Target, a DUF6438 domain-containing protein from Ancylomarina: MKAIGILVAILLISCSAYQKAEYSQQSNLITLIKSRCRGKCPVYELNINTEGEALYHGISNVTHKGLFKFKLSKVELDKLQELFIELKFQEIKLQQKTKYRDVPYTTLKYKGKSHYYRSSWNSSPFKGIVEKLDELIQENVSTSNKKKHHKLTSMLLNE

Starting design, a 72-residue minibinder: SLLERVIRAFREMPDEELEIANVVHDDLAGRFSLEEQEILLNFLEEAKAQSGEPQVYAAVISTVRLGFEEAQ

Co-folded model of the target and the binder:
Amino acid sequence: MKAIGILVAILLISCSAYQKAEYSQQSNLITLIKSRCRGKCPVYELNINTEGEALYHGISNVTHKGLFKFKLSKVELDKLQELFIELKFQEIKLQQKTKYRDVPYTTLKYKGKSHYYRSSWNSSPFKGIVEKLDELIQENVSTSNKKKHHKLTSMLLNE
Amino acid sequence: SLLERVIRAFREMPDEELEIANVVHDDLAGRFSLEEQEILLNFLEEAKAQSGEPQVYAAVISTVRLGFEEAQ
Repeated sequence: MKAIGILVAILLISCSAYQKAEYSQQSNLITLIKSRCRGKCPVYELNINTEGEALYHGISNVTHKGLFKFKLSKVELDKLQELFIELKFQEIKLQQKTKYRDVPYTTLKYKGKSHYYRSSWNSSPFKGIVEKLDELIQENVSTSNKKKHHKLTSMLLNE
Repeated sequence: SLLERVIRAFREMPDEELEIANVVHDDLAGRFSLEEQEILLNFLEEAKAQSGEPQVYAAVISTVRLGFEEAQ
């Protein structure tokens, strides 16, 4: 009884640590990646975790280059997930052929399932979800703190 | 040195890691020698390995590296 109780307490502590580490690695819920191309295509990455915390990296040919964080409300995150559920995202199977090096591709990931396709696919079943994600980027990334940016630059240069 | 001040900022201002990366990319990248670029990137890789937010530090590294590439 006493030895079993101690083992359970140790396992609960270890399980809590494992759940936190596993949660951190599996916390990523949604990923949108717009790949490089030969021309001037938007290149960016958006990651949203299960808590609605979003990390945006604007890389090239985007309105806002750089790293930005924002947070979705639970309601907005739930509405976003319903789009994936209604699409039956996990059950879609793409028949893709030759991958072309110089054209832009989109990666969309939800709950560990990824779909990878040409960004020019106008009749994509994913179009509505990607448009919603782009709207969330536009709504949340458009605010920049130029004052903080300049203050930090000054501080780093001034010594 | 500028390098030492940037490393100190990453260590002492952990809530500002994204904005420090943006400042390096936008304003500072051209001021680092190739050796200093490697030192900073190696520091950030070590910080990523010890971080509870490795995905954030992966993005920090990507942003800083892009700044160095664009400055060349």

The site on the target has two parts. One is a helix carrying K148, H149, L152, T153, L156 and L157. The other is a patch of strand and loop around L55, H57, I59 and K65 to K69. The binder's first two helices meet the helical part, while its second and fourth meet the strands. All structures and binding outcomes here come from prediction rather than experiment.

## Positions 18, 19 and 28

Q: What does L18→I/E19→Q/L28→M do to the starting design?

A: Predicted binding is essentially unchanged, so the start remains the parent sequence. I18 keeps target L67 and K69 but loses F68. Q19 only grazes the target helix, where E19 lay against H149 and L152, while M28 adds T153 to its leucine contacts. Small gains and losses may cancel.

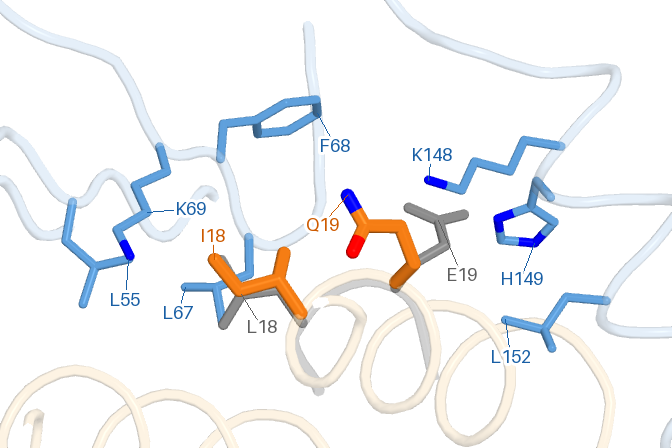
L18→I and E19→Q near target L67, K69, K148 and L152, with old side chains gray, new ones orange and target residues blue. Each close-up shows one of several predicted models, with close polar atoms joined by dashes; the discussion ignores those that don't recur across predictions.

## Positions 5, 22 and 63

Q: How does R5→M/N22→F/T63→N fare?

A: It is predicted to bind far worse, with no reliable placement on the target. In the parent sequence, R5 and N22 hydrogen-bond to the backbone of target L156 and L67 respectively, and T63 to H57. Methionine and phenylalanine side chains cannot make such bonds, a plausible cause.

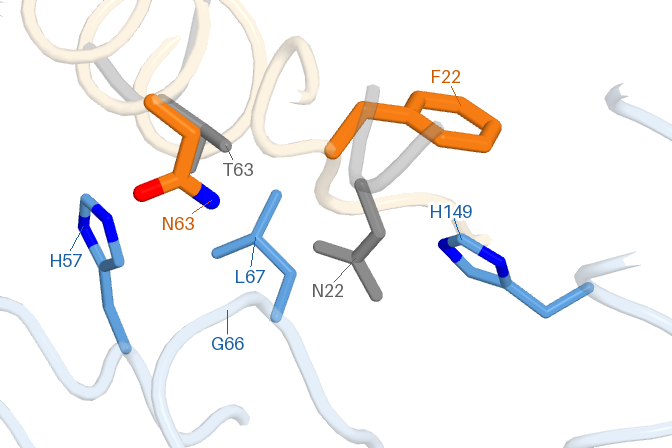
N22→F and T63→N, laid onto the parent's pose, near target H57, G66 and L67.

## Positions 19 and 32

Q: What happens with E19→D/F32→L?

A: Predicted affinity rises, and this mutant becomes the parent sequence. The shorter D19 trades packing on target H149 and L152 for a salt bridge with K148, while binder V6 loses target L156. Position 32 has no lasting contact either way. The charge pair is the likelier explanation, though neither change is tested alone.

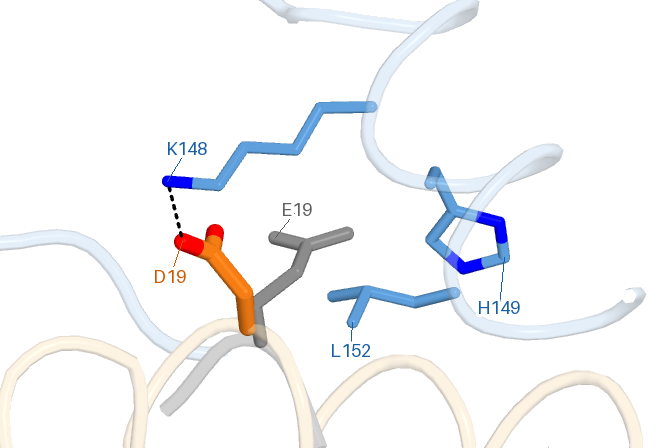
E19→D beside target K148, H149 and L152.

## Positions 56 and 66

Q: What about V56→L/L66→Y?

A: Predicted binding is greatly reduced, and no convincing complex forms. Binder V56 only brushed target L55 and K69, whereas L66 rested on I59, a good hydrophobic match. The larger replacements may crowd the fourth helix against the strands.

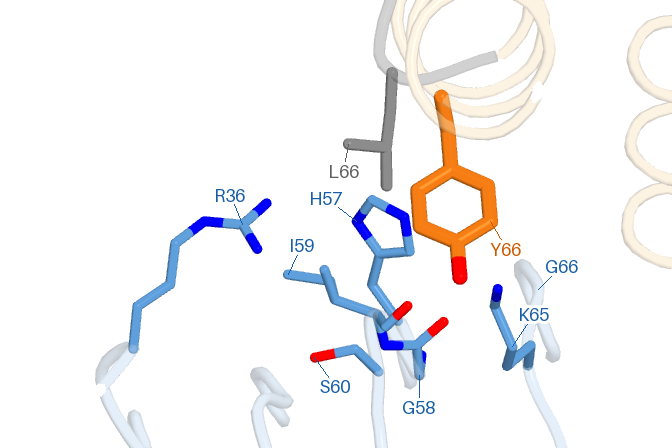
L66→Y, laid onto the parent's pose, near target H57, I59 and K65.

## Positions 2, 22 and 66

Q: How does L2→P/N22→S/L66→M compare?

A: This is a much poorer predicted binder, with an uncertain position on the target. Binder L2 had packed against target L156 and L157, and L66 against I59. Serine, although polar, may be too short to reach the target L67 backbone as N22 does, but any of the changes could be responsible.

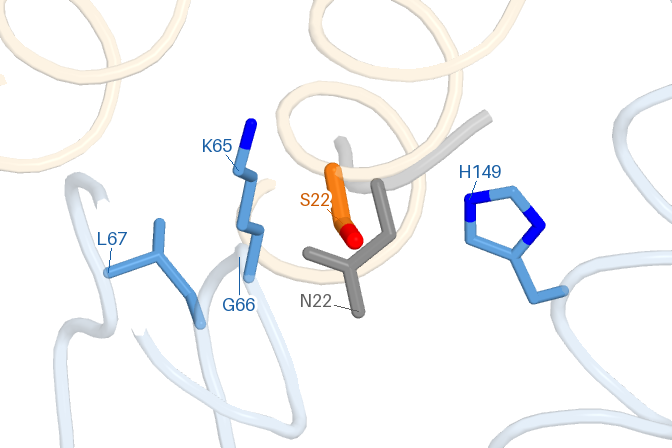
N22→S beside target K65, G66 and L67.

## Positions 19, 22 and 55

Q: What follows from D19→W/N22→Y/Q55→Y?

A: Predicted affinity falls sharply, leaving no dependable pose. Tryptophan cannot keep the salt bridge to target K148, and tyrosine is much bulkier than the asparagine that fitted against G66 and L67. Binder Q55 only skimmed the target, so the first two changes are the likelier causes.

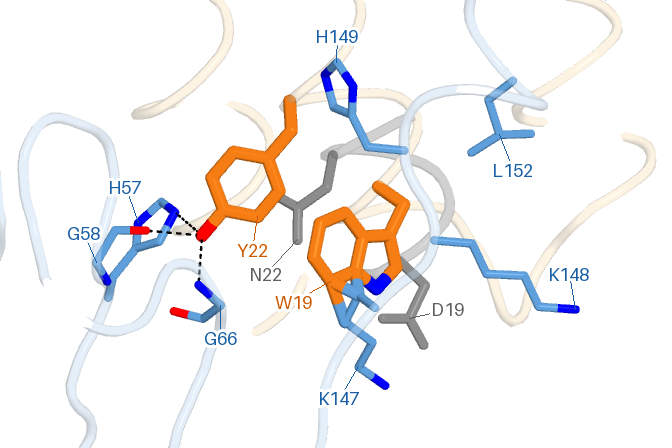
N22→Y and D19→W near target G66, K148 and H149.

## Positions 31 and 62

Q: What is the effect of R31→L/S62→G?

A: The mutant is predicted to bind worse. Arginine's long side chain lay against target L157, which leucine scarcely reaches. G62 loses serine's faint contact with target H57, and glycine may also loosen the fourth helix. A new contact between binder R5 and target E159 does not compensate.

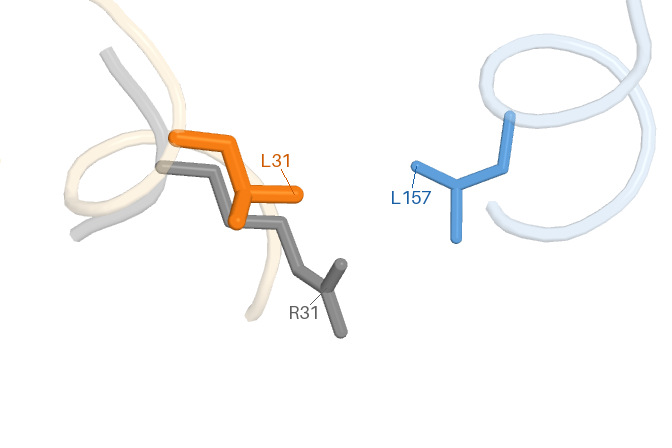
R31→L beside target L157.

## Positions 25, 31 and 36

Q: And H25→A/R31→Y/E36→D?

A: Predicted binding is reduced. Y31 still packs against target L157, A25 gives up only a marginal contact with K65, and binder position 36 stays clear of the target. The contacts do not readily explain the drop.

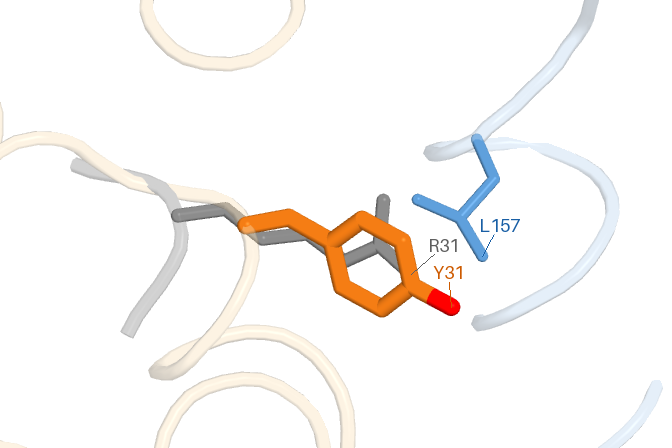
R31→Y beside target L157.

## Positions 26, 59 and 66

Q: Where does D26→E/A59→I/L66→S leave the design?

A: It is predicted to bind much worse, without a settled pose. Binder D26 had hydrogen-bonded to target H149, and A59 sat against L55 and L67. Lengthening the first may misalign that bond, branching the second may crowd the strands, and serine offers little hydrophobic cover for target I59.

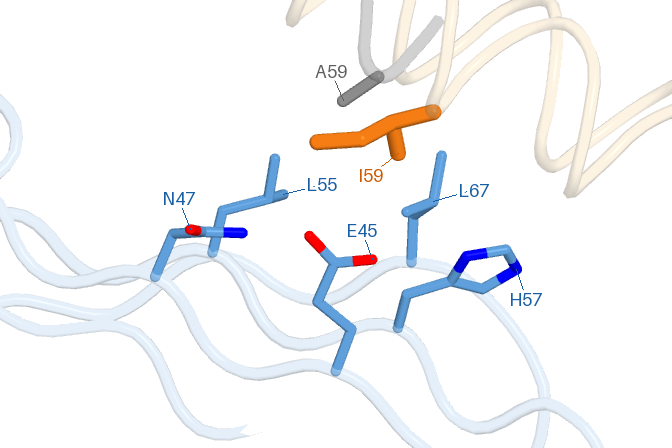
A59→I near target L55, H57 and L67.

## Positions 54, 59 and 60

Q: How does P54→E/A59→M/V60→F turn out?

A: Predicted affinity falls. M59 adds target H57 to its L55 and L67 contacts, and F60 packs on L67, which valine only grazed. However, binder N22 loses target G66, and position 54 loses a slight touch on S24. Extra bulk may disturb neighboring contacts, or losing proline may alter the start of the fourth helix.

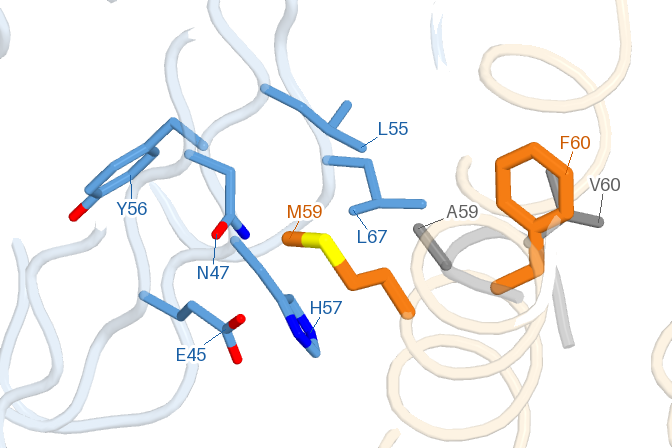
A59→M and V60→F near target L55, H57 and L67.

## Positions 18, 31 and 66

Q: What does L18→K/R31→L/L66→Y do?

A: Predicted binding is severely reduced, and the binder has no clear placement. L18 had nestled against target L55, L67, F68 and K69, where lysine would put a positive charge beside another. The other changes, at the contacts with target L157 and I59, both appeared in earlier poorer mutants, so blame cannot be assigned.

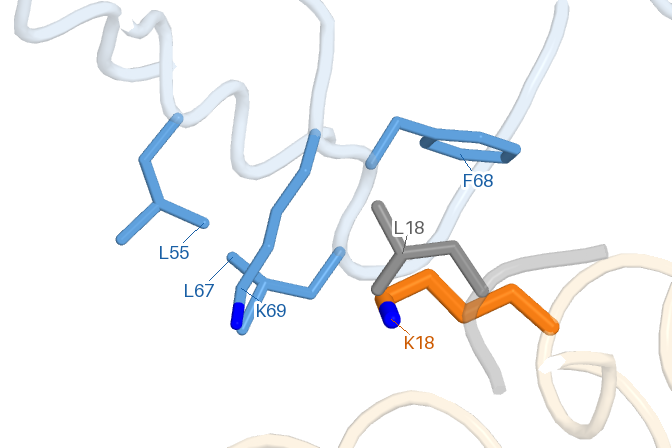
L18→K near target L55, L67, F68 and K69.

## Positions 35, 39 and 63

Q: What comes of E35→A/I39→R/T63→H?

A: The mutant is predicted to bind far better and becomes the parent sequence. H63 retains threonine's hydrogen bond to target H57 and its L67 contact, and now also packs against H57 and G66. A ring that both packs and hydrogen-bonds seems well suited here. Positions 35 and 39 make no sustained target contact, though they could contribute through the binder's fold.

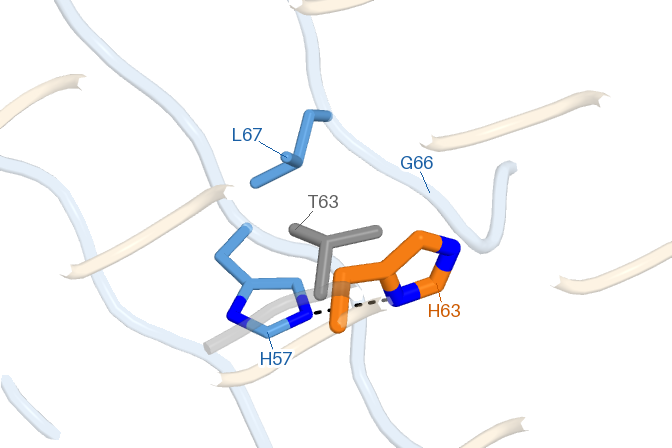
T63→H beside target H57, G66 and L67.

## Positions 60 and 63

Q: How about V60→F/H63→F?

A: Predicted affinity drops steeply, and no trustworthy pose remains. F63 keeps a ring but cannot hydrogen-bond to target H57. An earlier mutant with F60 still docked, which casts suspicion on position 63, although two phenylalanines might also crowd each other near target L67.

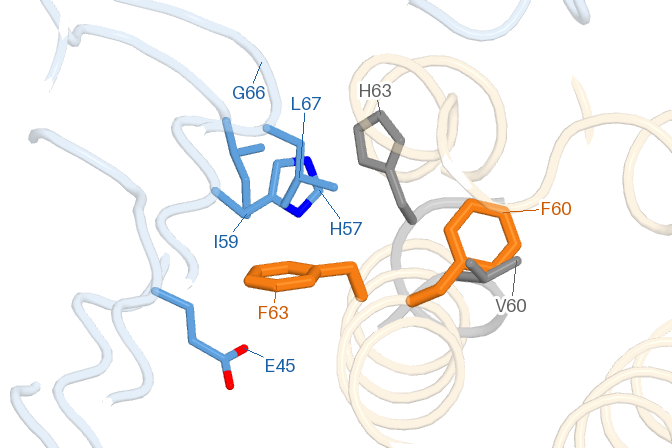
H63→F and V60→F near target H57, G66 and L67.

## Positions 55 and 70

Q: What is the result of Q55→L/E70→D?

A: Predicted binding is about the same, and the parent sequence stays. Binder L55, replacing a barely engaged glutamine, packs on target Q25 and N47 and forms a backbone hydrogen bond with Q25. Binder E53 leaves the like-charged target E53 for S24 and Q25, but A59 loses target L67. Position 70 still just brushes target K65. The new peripheral contacts bring no net gain.

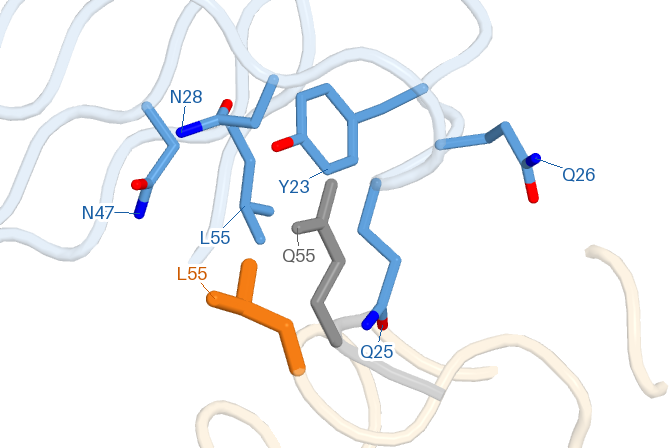
Q55→L near target Q25, N28 and N47.

## Positions 18, 23 and 27

Q: How does L18→Y/V23→S/D27→Q perform?

A: It is a poorer predicted binder. Y18 keeps leucine's contacts, but S23 swaps valine's packing on target H149, L152 and T153 for a hydrogen bond to T153. Q27 loses aspartate's hydrogen bonds to H149 and T153, and binder A59 loses target L67. A weaker hold on the target helix is the probable cause.

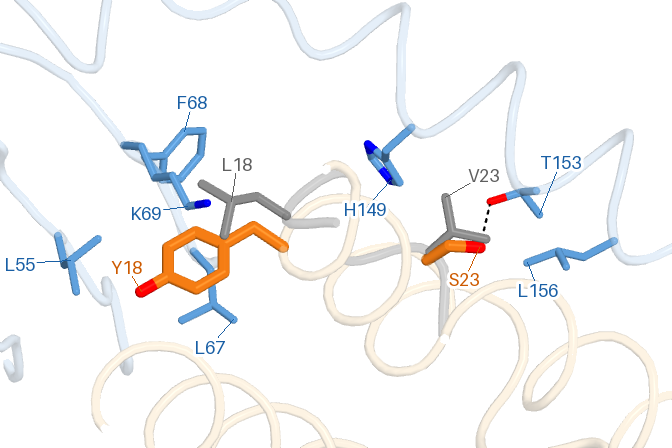
L18→Y and V23→S near target L67, F68, H149 and T153.

## Positions 18, 28 and 55

Q: What happens with L18→E/L28→V/Q55→L?

A: Predicted affinity holds roughly level, so these changes are not kept. E18 gives up target L55 and F68 but forms salt bridges with K20 and K69, and binder D19 also pairs with K20. V28 hardly reaches target L156 and L157, though binder V6 and L2 gain contacts there. Binder L55 again meets target Q25 and N47, while D27 loses its bond to H149. Charge pairing may offset the losses.

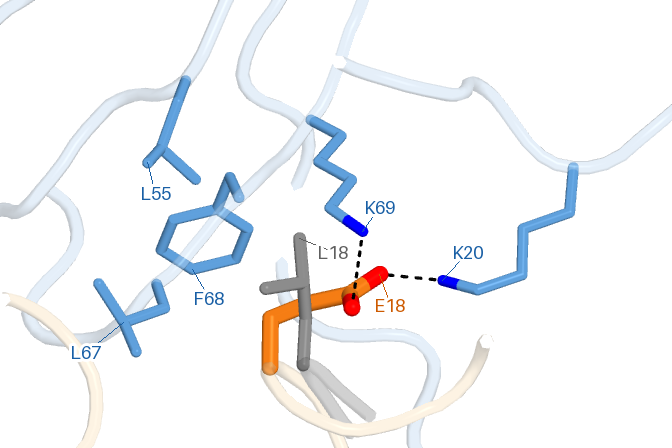
L18→E near target K20, L67 and K69.

## Positions 2 and 21

Q: What does L2→F/A21→G do?

A: The mutant is predicted to bind far worse, with no credible pose. Binder L2 had packed on target L156, while A21 only grazed L67. Phenylalanine may fit poorly, or glycine may destabilize the second helix, which carries much of the interface.

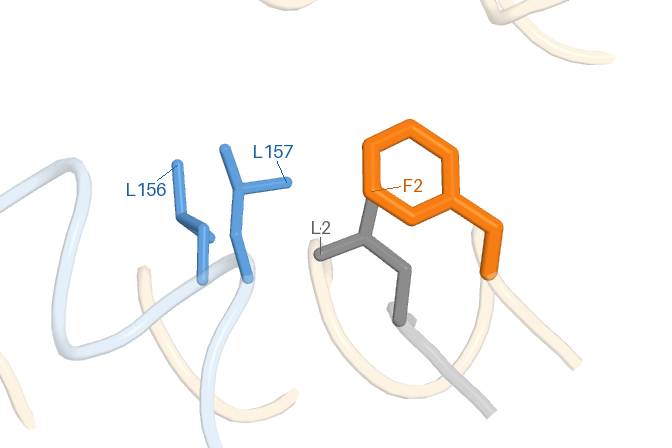
L2→F near target L156 and L157.

## What the target wants

The best design carries E19→D/F32→L/E35→A/I39→R/T63→H, has a confidently modelled interface and is predicted to bind far better than the start.

Final sequence: SLLERVIRAFREMPDEELDIANVVHDDLAGRLSLAEQERLLNFLEEAKAQSGEPQVYAAVISHVRLGFEEAQ

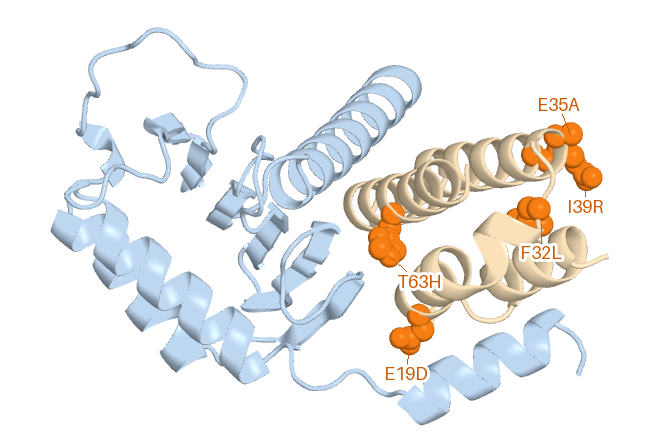
The final complex, with the target pale blue, the binder pale orange and side chains that differ from the start as orange spheres.

Because changes came in groups, single-position preferences are inferences. Along the target helix, the predictions favor aspartate at binder position 19 to pair with K148, and short acids at 26 and 27 beside H149 and T153. They also favor hydrophobic packing from binder V23, L2 and L28, with R5 bonding to the target L156 backbone and R31 reaching L157.

On the strands, they favor asparagine at binder position 22 for the target L67 backbone, histidine at 63 to bond and pack with H57, and leucine at 66 against I59. Every mutant altering 22 or 66 loses its pose. Position 18 is more permissive: leucine serves, and mutants with isoleucine or glutamate break even.

The predictions argue against lysine at binder position 18, extra bulk at 59 and 60, glycine within helices, and replacing hydrogen-bonding side chains with purely hydrophobic ones.